Interviewer: The target is DUF724 domain-containing protein 4-like from Camelina sativa, possibly just one domain of it: MTLILYTIKAILIVDVPPPGSGEDIVLPFTKTLDYWKEYELSEFYNRIPQRPHFRPLFYSLGIFREWVALSLTMTFIELTKIVDDIGEDTPRSKLDGYKEASEMLEEHGFDVKAPLSRIKELLSVVKNGLKNIIEEQKGVEKDV

The starting minibinder is: DDEDEDEEELEIALAFNRFAKSTEEEFRGLAEELDDIEDSGDDDIEEILEIAEAAEELAEAFLASMDTFMEEIRDRDRRRRRRRRRR

Predicted starting complex, target first:
């Protein structure tokens, strides 16, 4: 392998740091971007203490890791705001998207138990309400 | 709806995630091209340098796009806070 090829591969392929263990979380990146300060001070981020591990990012190329982690943190904050306001009138297609986003966040170590439980509860109500309408129940009536 | 702004910011964040994933797949494709060159034993320096140039251009486009996504969210948050205080 030529020196040029080795150098290019080193740029494209970043060594995977050892996974964290015990009480200390070892992140797959170093926080260098100013956006972290803003997001980590958000009232929605601090509602429940968050210590995401971002372990799936160990399999990403190094230049993407911090940026993807920021986008996931932003996703968590926005999802938390949205779940405060969802209800039985929220379309199923949106609830499915929120569930997918929540499960992605859970894979990265965000604590999403409460929002995910709320989303799943609403998905059950929407399904039952639609089923009741189809089975010839009188009028439009939403289960509580 | 006034709550549509939360949904728009979520969609920007998810688009960011999809864009990053798509860009990473392009980088992996370039890395596979380098592996193919190494396996063939054909040390075409010109082809290797073309791959390196493509990787640099892709990285620059990615970083510029990421800044744009983050600044758009920051601007939306500022406008939303001002409207909320007026209410």
């Amino acid at each position: 392998m030529t020196l040029i090829l080795y150098t290019i591969k080193a740029i494209l392929i970043v060594d995977v740091p050892p996974p964290g263990s015990g009480e200390d979380i070892v992140l797959p990146f170093t926080k260098t971007l100013d956006y972290w300060k803003e997001y980590e001070l958000s009232e929605f981020y601090n509602r429940i203490p968050q210590r995401p591990h971002f372990r799936p990012l160990f399999y990403s190329l190094g230049i993407f890791r911090e940026w993807v982690a920021l986008s996931l943190t932003m996703t968590f904050i926005e999802l938390t705001k949205i779940v405060d306001d969802i209800g039985e009138d929220t379309p199923r297609s949106k609830l499915d998207g929120y569930k997918e986003a929540s499960e992605m966040l859970e894979e990265h170590g965000f604590d999403v138990k409460a929002p995910l439980s709320r989303i799943k509860e609403l998905l059950s109500v929407v399904k039952n309400g639609l089923k009741n309408i189809i089975e010839e129940q009188k009028g439009v009536e939403k289960d509580v | 709806d006034d709550e549509d702004e939360d949904e728009e910011e979520l969609e920007i964040a998810l688009a960011f995630n999809r864009f990053a994933k798509s860009t990473e797949e392009e980088f992996r494709g370039l890395a596979e091209e380098l592996d193919d060159i190494e396996d063939s034993g054909d040390d075409d320096i010109e082809e290797i340098l073309e791959i390196a140039e493509a990787a640099e251009e892709l990285a620059e486009a990615f970083l510029a796009s990421m800044d744009t996504f983050m600044e758009e969210i920051r601007d939306r948050d500022r406008r939303r806070r001002r409207r909320r205080r007026r209410r």

Designer: All structures and binding outcomes here are computed predictions rather than measurements.

Interviewer: The first variant is F27->L, in the binder's first helix, where the phenylalanine rests against target L12, L61, I63 and F64. How does it fare?

Designer: It ranks better and becomes the template, the best design so far, on which further substitutions are made. Leucine keeps L12, L61 and F64 but gives up I63, and binder R28 now reaches target L61. A smaller hydrophobic side chain may fit this greasy patch more comfortably.

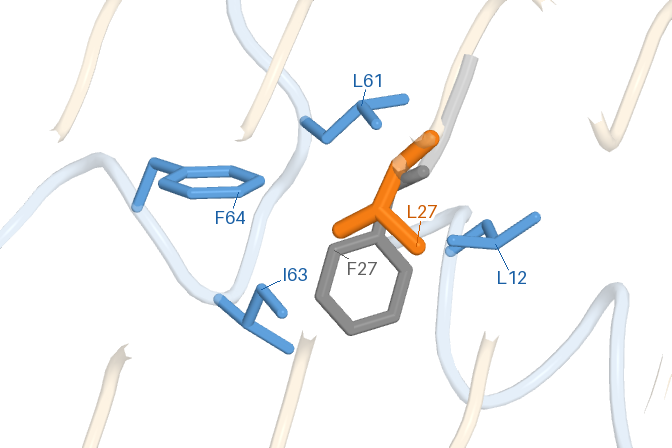
F27->L beside target L12, L61, I63 and F64, with the old side chain gray, the new one orange and target residues blue. Here and below, any dashes link polar atoms that lie close in one sampled model; some don't hold up in repeat predictions, and the text doesn't count them.

Interviewer: What about L10->I with A59->G? Binder L10 lies against target T75, I82 and Y98, while A59, in the second helix, grazes target I63.

Designer: That ranks far worse, with no reliable placement of the binder. Isoleucine branches close to the backbone and glycine tends to loosen helices, so either could be responsible.

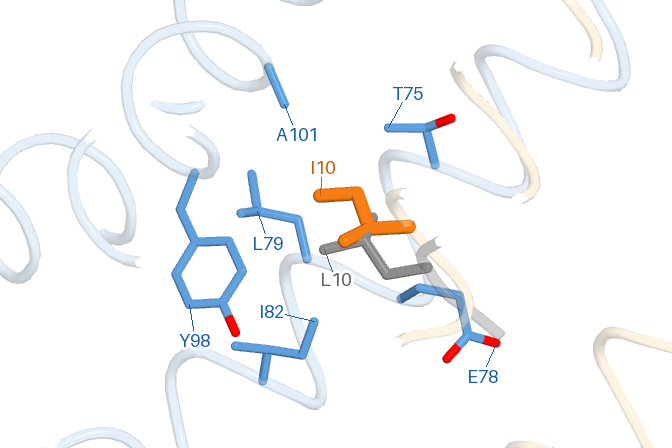
L10->I among target T75, I82 and Y98.

Interviewer: Binder D6 touches target K81 and I82, close to the like charges of E78 and D85. What does D6->F do?

Designer: The variant ranks far worse. Phenylalanine keeps K81 and I82 and removes the charge repulsion, but binder E71, in the other helix, loses its hydrogen bond to target Y35. The local contacts don't explain the drop.

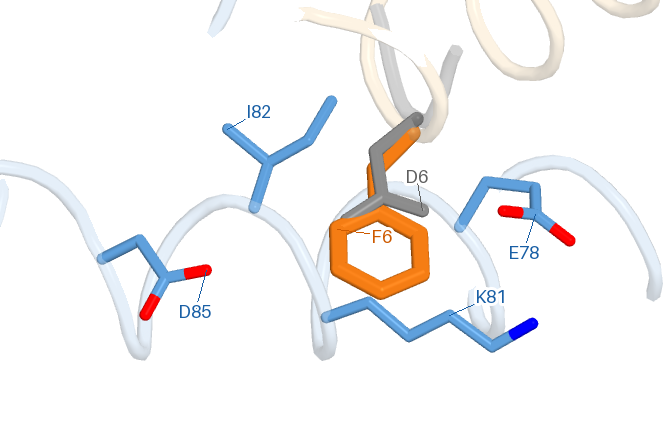
D6->F near target E78, K81, I82 and D85.

Interviewer: And A13->D, where the binder's alanine sits against target M74 and T75?

Designer: Far worse than the template. Aspartate loses that packing and lies near target E78, and the bond from binder E71 to target Y35 disappears. A snug spot beside an acid is probably a poor home for negative charge.

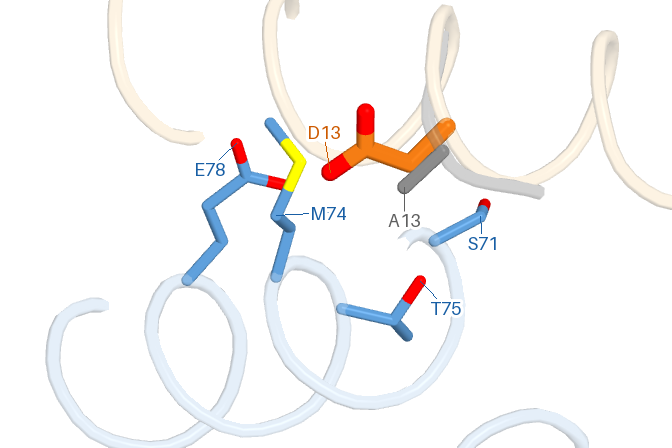
A13->D near target M74, T75 and E78.

Interviewer: Binder E24 hydrogen bonds to target S60 and the backbone of L61, and touches both residues along with F64. How does E24->D compare?

Designer: It ranks worse. The shorter acid keeps the backbone bond and still touches S60 and F64, but loses the S60 bond and the packing against L61, which binder R28 also leaves. Reduced reach may cost it this target loop's support in this template.

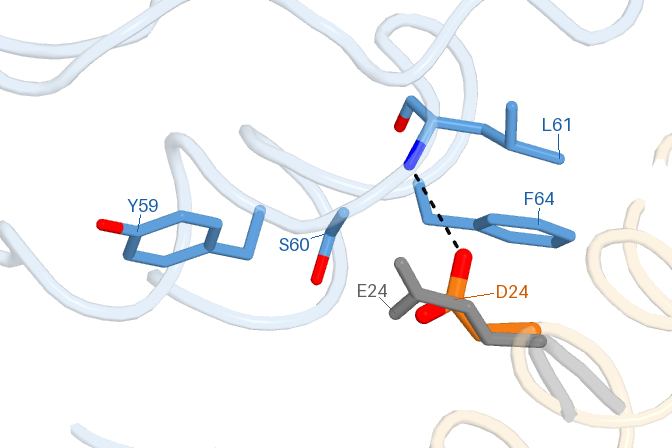
E24->D beside target S60, L61 and F64.

Interviewer: Binder D35 forms a salt bridge with target K9. What happens with D35->A?

Designer: The ranking hardly moves, and the template keeps D35. Alanine makes no lasting contact with the target, so the bridge seems to contribute little, as is common for charge pairs exposed to water.

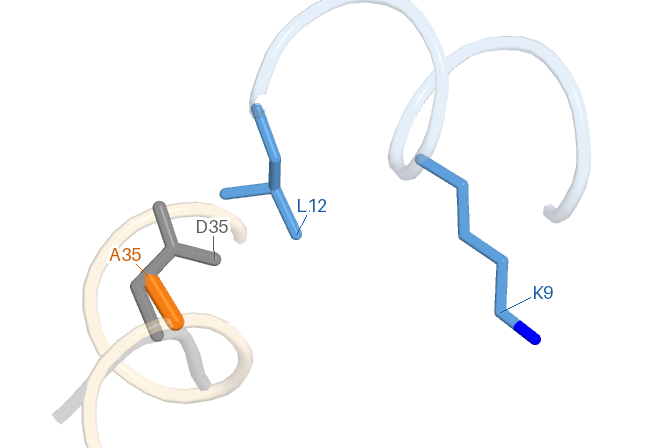
D35->A near target K9 and L12.

Interviewer: Suppose E7->D accompanies E24->D. Binder E7 touches target K94 and Y98, hydrogen bonding to the latter, and E24 holds S60, L61 and F64.

Designer: The pair ranks worse. D7 keeps the Y98 bond and forms a salt bridge with K94, but no longer packs against either. D24 retains its hydrogen bonds while losing the L61 packing. Since E24->D alone also ranks worse, the effect of D7 is unclear.

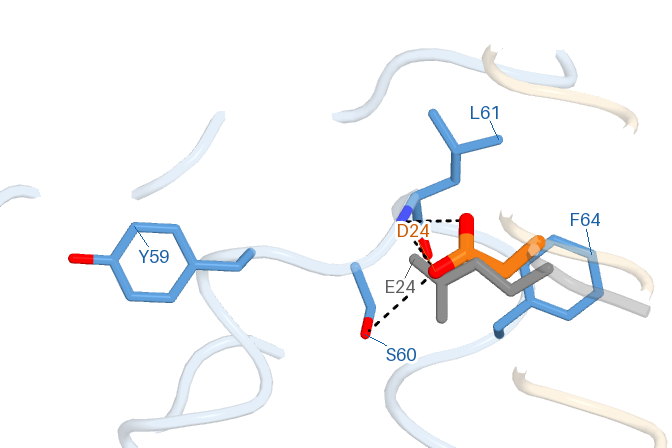
E24->D, one of the pair, near target S60, L61 and F64.

Interviewer: Next comes E9->M with M66->F. Binder E9 lies against target E78, acid beside acid, and M66, in the second helix, touches target W67.

Designer: Together they rank far worse. M9 stays against E78 and F66 adds target L70, yet the binder's A13, R28 and E71 lose their contacts with target M74, L61 and Y35, respectively. The ring might shift the binder, but neither substitution is isolated.

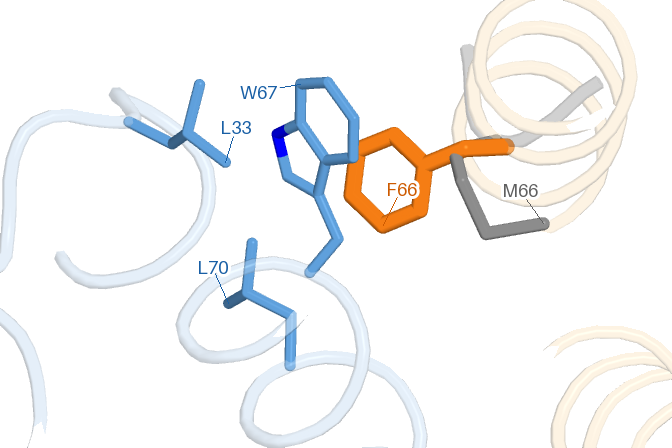
M66->F near target L33, W67 and L70.

Interviewer: How about D6->Y, replacing the binder aspartate that touches target K81 and I82 near the acids E78 and D85?

Designer: This ranks worse, though less severely than phenylalanine. Tyrosine keeps K81 and I82, and binder D4 gains a salt bridge with target K94. Swapping this charge for a ring brings no benefit in this template, for reasons the contacts leave open.

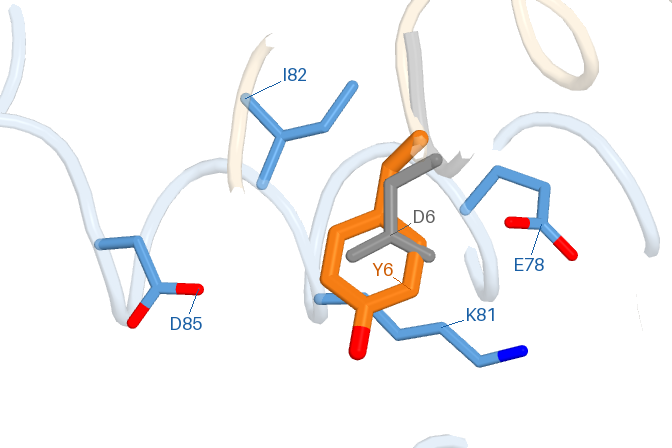
D6->Y near target E78, K81, I82 and D85.

Interviewer: Binder T23 leans on target F64. Where does T23->L land?

Designer: It ranks worse. Leucine still touches only F64, while binder R28 loses target L61 and binder M70 loses target M74. The added bulk finds no new partner and may nudge the helices out of place.

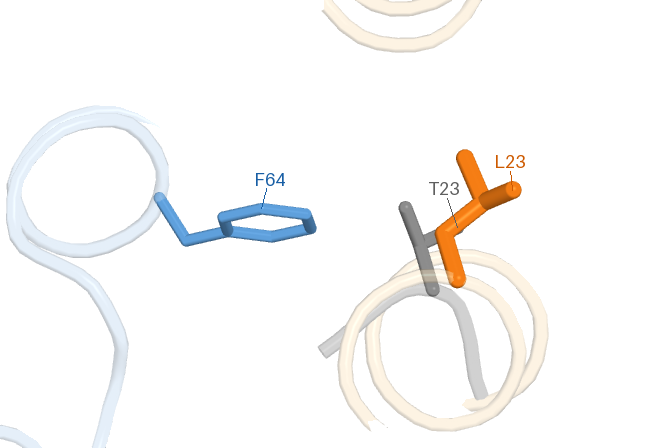
T23->L beside target F64.

Interviewer: In the binder's second helix, L63 only brushes target W67. What comes of L63->F?

Designer: A worse ranking. The ring settles against target I63 and W67, but the same contacts go missing, binder R28 with target L61 and binder M70 with target M74. A local gain seems to be paid for elsewhere.

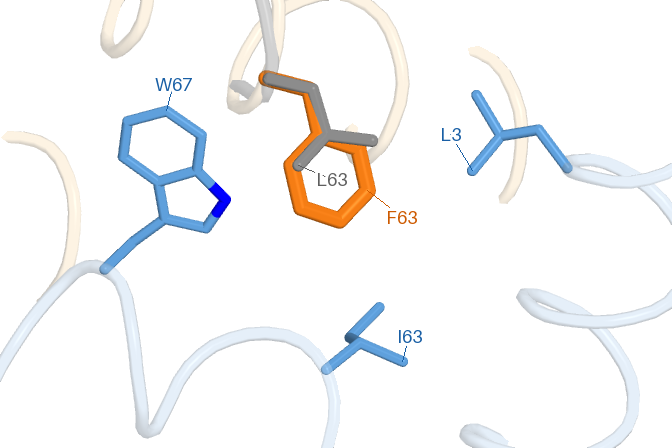
L63->F near target L3, I63 and W67.

Interviewer: Consider R28->Q with F62->W. Binder R28 hydrogen bonds to the backbone of target Y59 and touches L61, while F62 lies against target F64 and W67.

Designer: That combination ranks far worse. Glutamine has no stable hold on the target, and tryptophan merely keeps the same aromatic partners. The lost loop contact, crowding by the larger ring, or both could account for it.

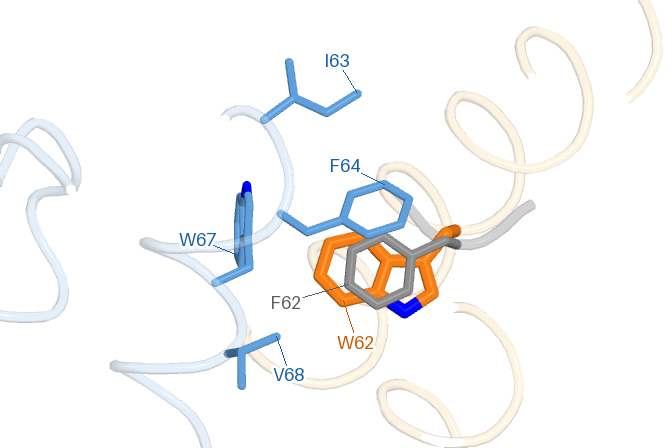
F62->W near target I63, F64, W67 and V68.

Interviewer: Binder A20, in the first helix, makes only glancing contact with target F64 and V68. What does A20->E do?

Designer: It ranks better, and E20 joins L27 in the template. Glutamate lies against target V68 and hydrogen bonds to S71, although binder D6 loses target I82 and binder M70 loses target L70. Its carbon chain probably covers hydrophobic surface while its tip reaches a polar partner.

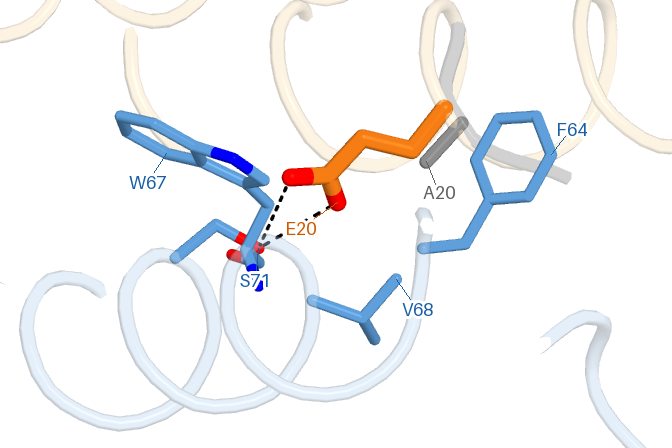
A20->E near target F64, W67, V68 and S71.

Interviewer: And M70->V? That methionine in the binder's second helix nestles against target Y35, Y39 and W67.

Designer: The variant ranks worse. Valine keeps Y35 and touches target M74 but loses Y39 and W67. New salt bridges from binder E9 and D77 to target K81 don't make up the difference. This aromatic cluster seems to suit a long, flexible side chain.

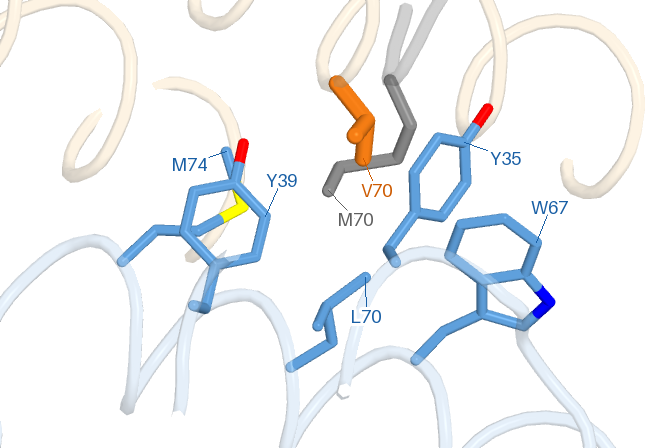
M70->V among target Y35, Y39, W67 and M74.

Interviewer: Take E9->R with N17->I. Binder E9 sits against the like charge of target E78, and N17 hydrogen bonds to target S71.

Designer: This pair ranks better, so both enter the template. R9 rests against E78 without the repulsion, though no salt bridge appears. I17 trades the hydrogen bond for packing against target S71, L72 and M104. Either the charge relief or the hydrophobic contact could explain the gain, which comes despite binder D35 losing its bridge to target K9.

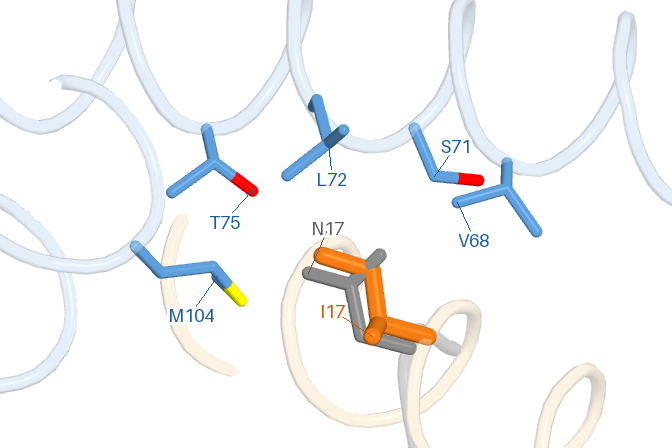
N17->I near target S71, L72 and M104.

Interviewer: What does E24->D do in this template, where binder E24 touches target S60, L61 and F64 and bonds to the L61 backbone?

Designer: It ranks about level, and E24 stays. Here aspartate preserves all those contacts and adds a hydrogen bond to S60. Both earlier D24 variants lose the L61 packing, so the cost of shortening may depend on how the rest of the binder sits.

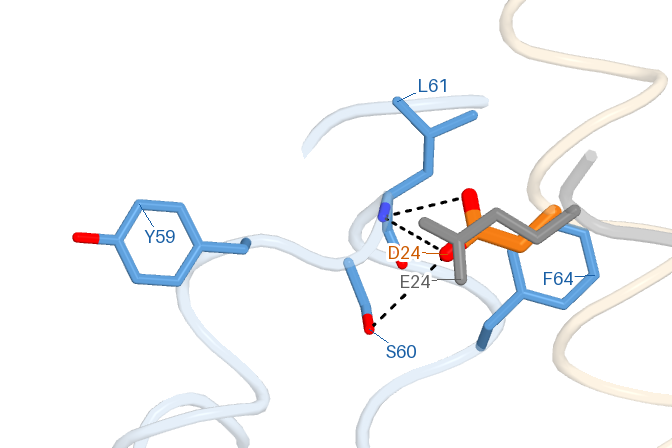
E24->D against target S60, L61 and F64.

Interviewer: Binder F62 lies against the rings of target F64 and W67. What about F62->N?

Designer: The design ranks far worse. Asparagine keeps F64 but loses W67, and contacts rearrange along the first helix, where binder E20 also loses target W67. A small polar side chain is probably a poor cover for this aromatic surface.

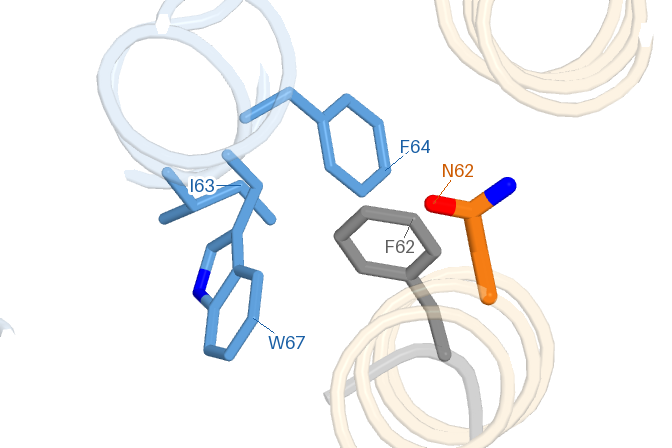
F62->N near target I63, F64 and W67.

Interviewer: Now D6->F with E20->A. Binder D6 touches target K81 and I82 near E78, while E20 touches target W67 and V68 and bonds to S71.

Designer: The ranking is essentially unchanged, and the template stands. F6 keeps K81 and I82, while A20 just skims target F64 and V68. Earlier results would suggest a loss from each, and the contacts don't settle why none appears. Their effects may depend on the surrounding sequence, which now includes R9 and I17.

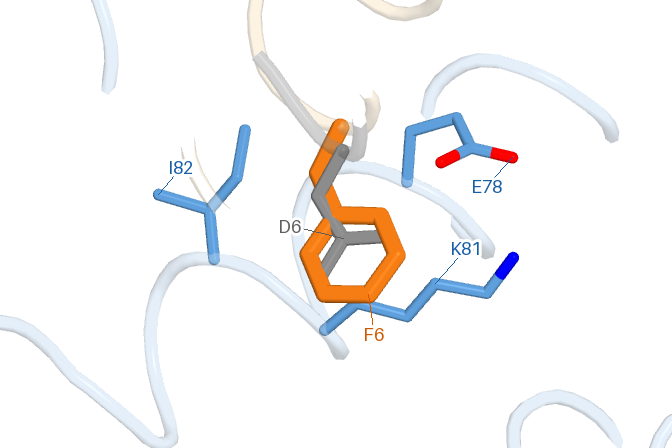
D6->F near target E78, K81 and I82.

Interviewer: And A13->D with M66->K? Binder A13 sits against target M74 and T75, and M66 against target W67.

Designer: That ranks far worse. D13 keeps only M74, and K66 still touches W67. Binder L10 loses target T75, and binder E71 loses its bond to target Y35. A13->D alone does similar damage in an earlier template, so it may suffice here, leaving the lysine's role uncertain.

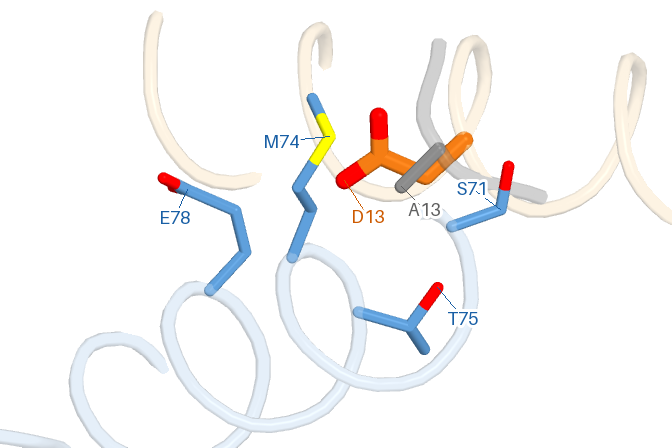
A13->D beside target M74, T75 and E78.

Interviewer: Which design comes out best overall?

Designer: The one carrying F27->L, A20->E, E9->R and N17->I. It ranks far better than the start, and its interface is predicted with confidence: DDEDEDEERLEIALAFIRFEKSTEEELRGLAEELDDIEDSGDDDIEEILEIAEAAEELAEAFLASMDTFMEEIRDRDRRRRRRRRRR

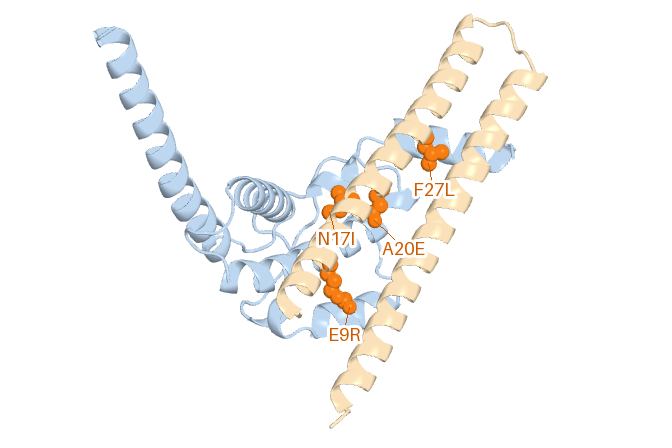
The final complex, with the target pale blue, the binder pale orange and the side chains that differ from the start as orange spheres.

Interviewer: So what does this target want from a binder?

Designer: The predictions favor hydrophobic side chains of well-matched size. On the binder's first helix, that means L10 against target I82 and Y98, a small A13 against M74 and T75, and L27 against L61 and F64. On the second, they favor F62 against target F64 and W67, and a long M70 among Y35, Y39 and W67, with M66 alongside.

Long polar side chains suit the surrounding sites: binder E20 reaching target S71, and E24 and R28 holding the loop from Y59 to L61. Binder R9 beside target E78 and I17 against target L72 and M104 are favored as a pair, while the D35 salt bridge looks dispensable.

The predictions argue against an acid at binder position 13, a small polar residue at 62, a shorter one at 70, and extra bulk at 23 or 63. Rings at 6 and aspartate at 24 are at best neutral. A new contact is no guarantee of better predicted binding when established ones slip elsewhere.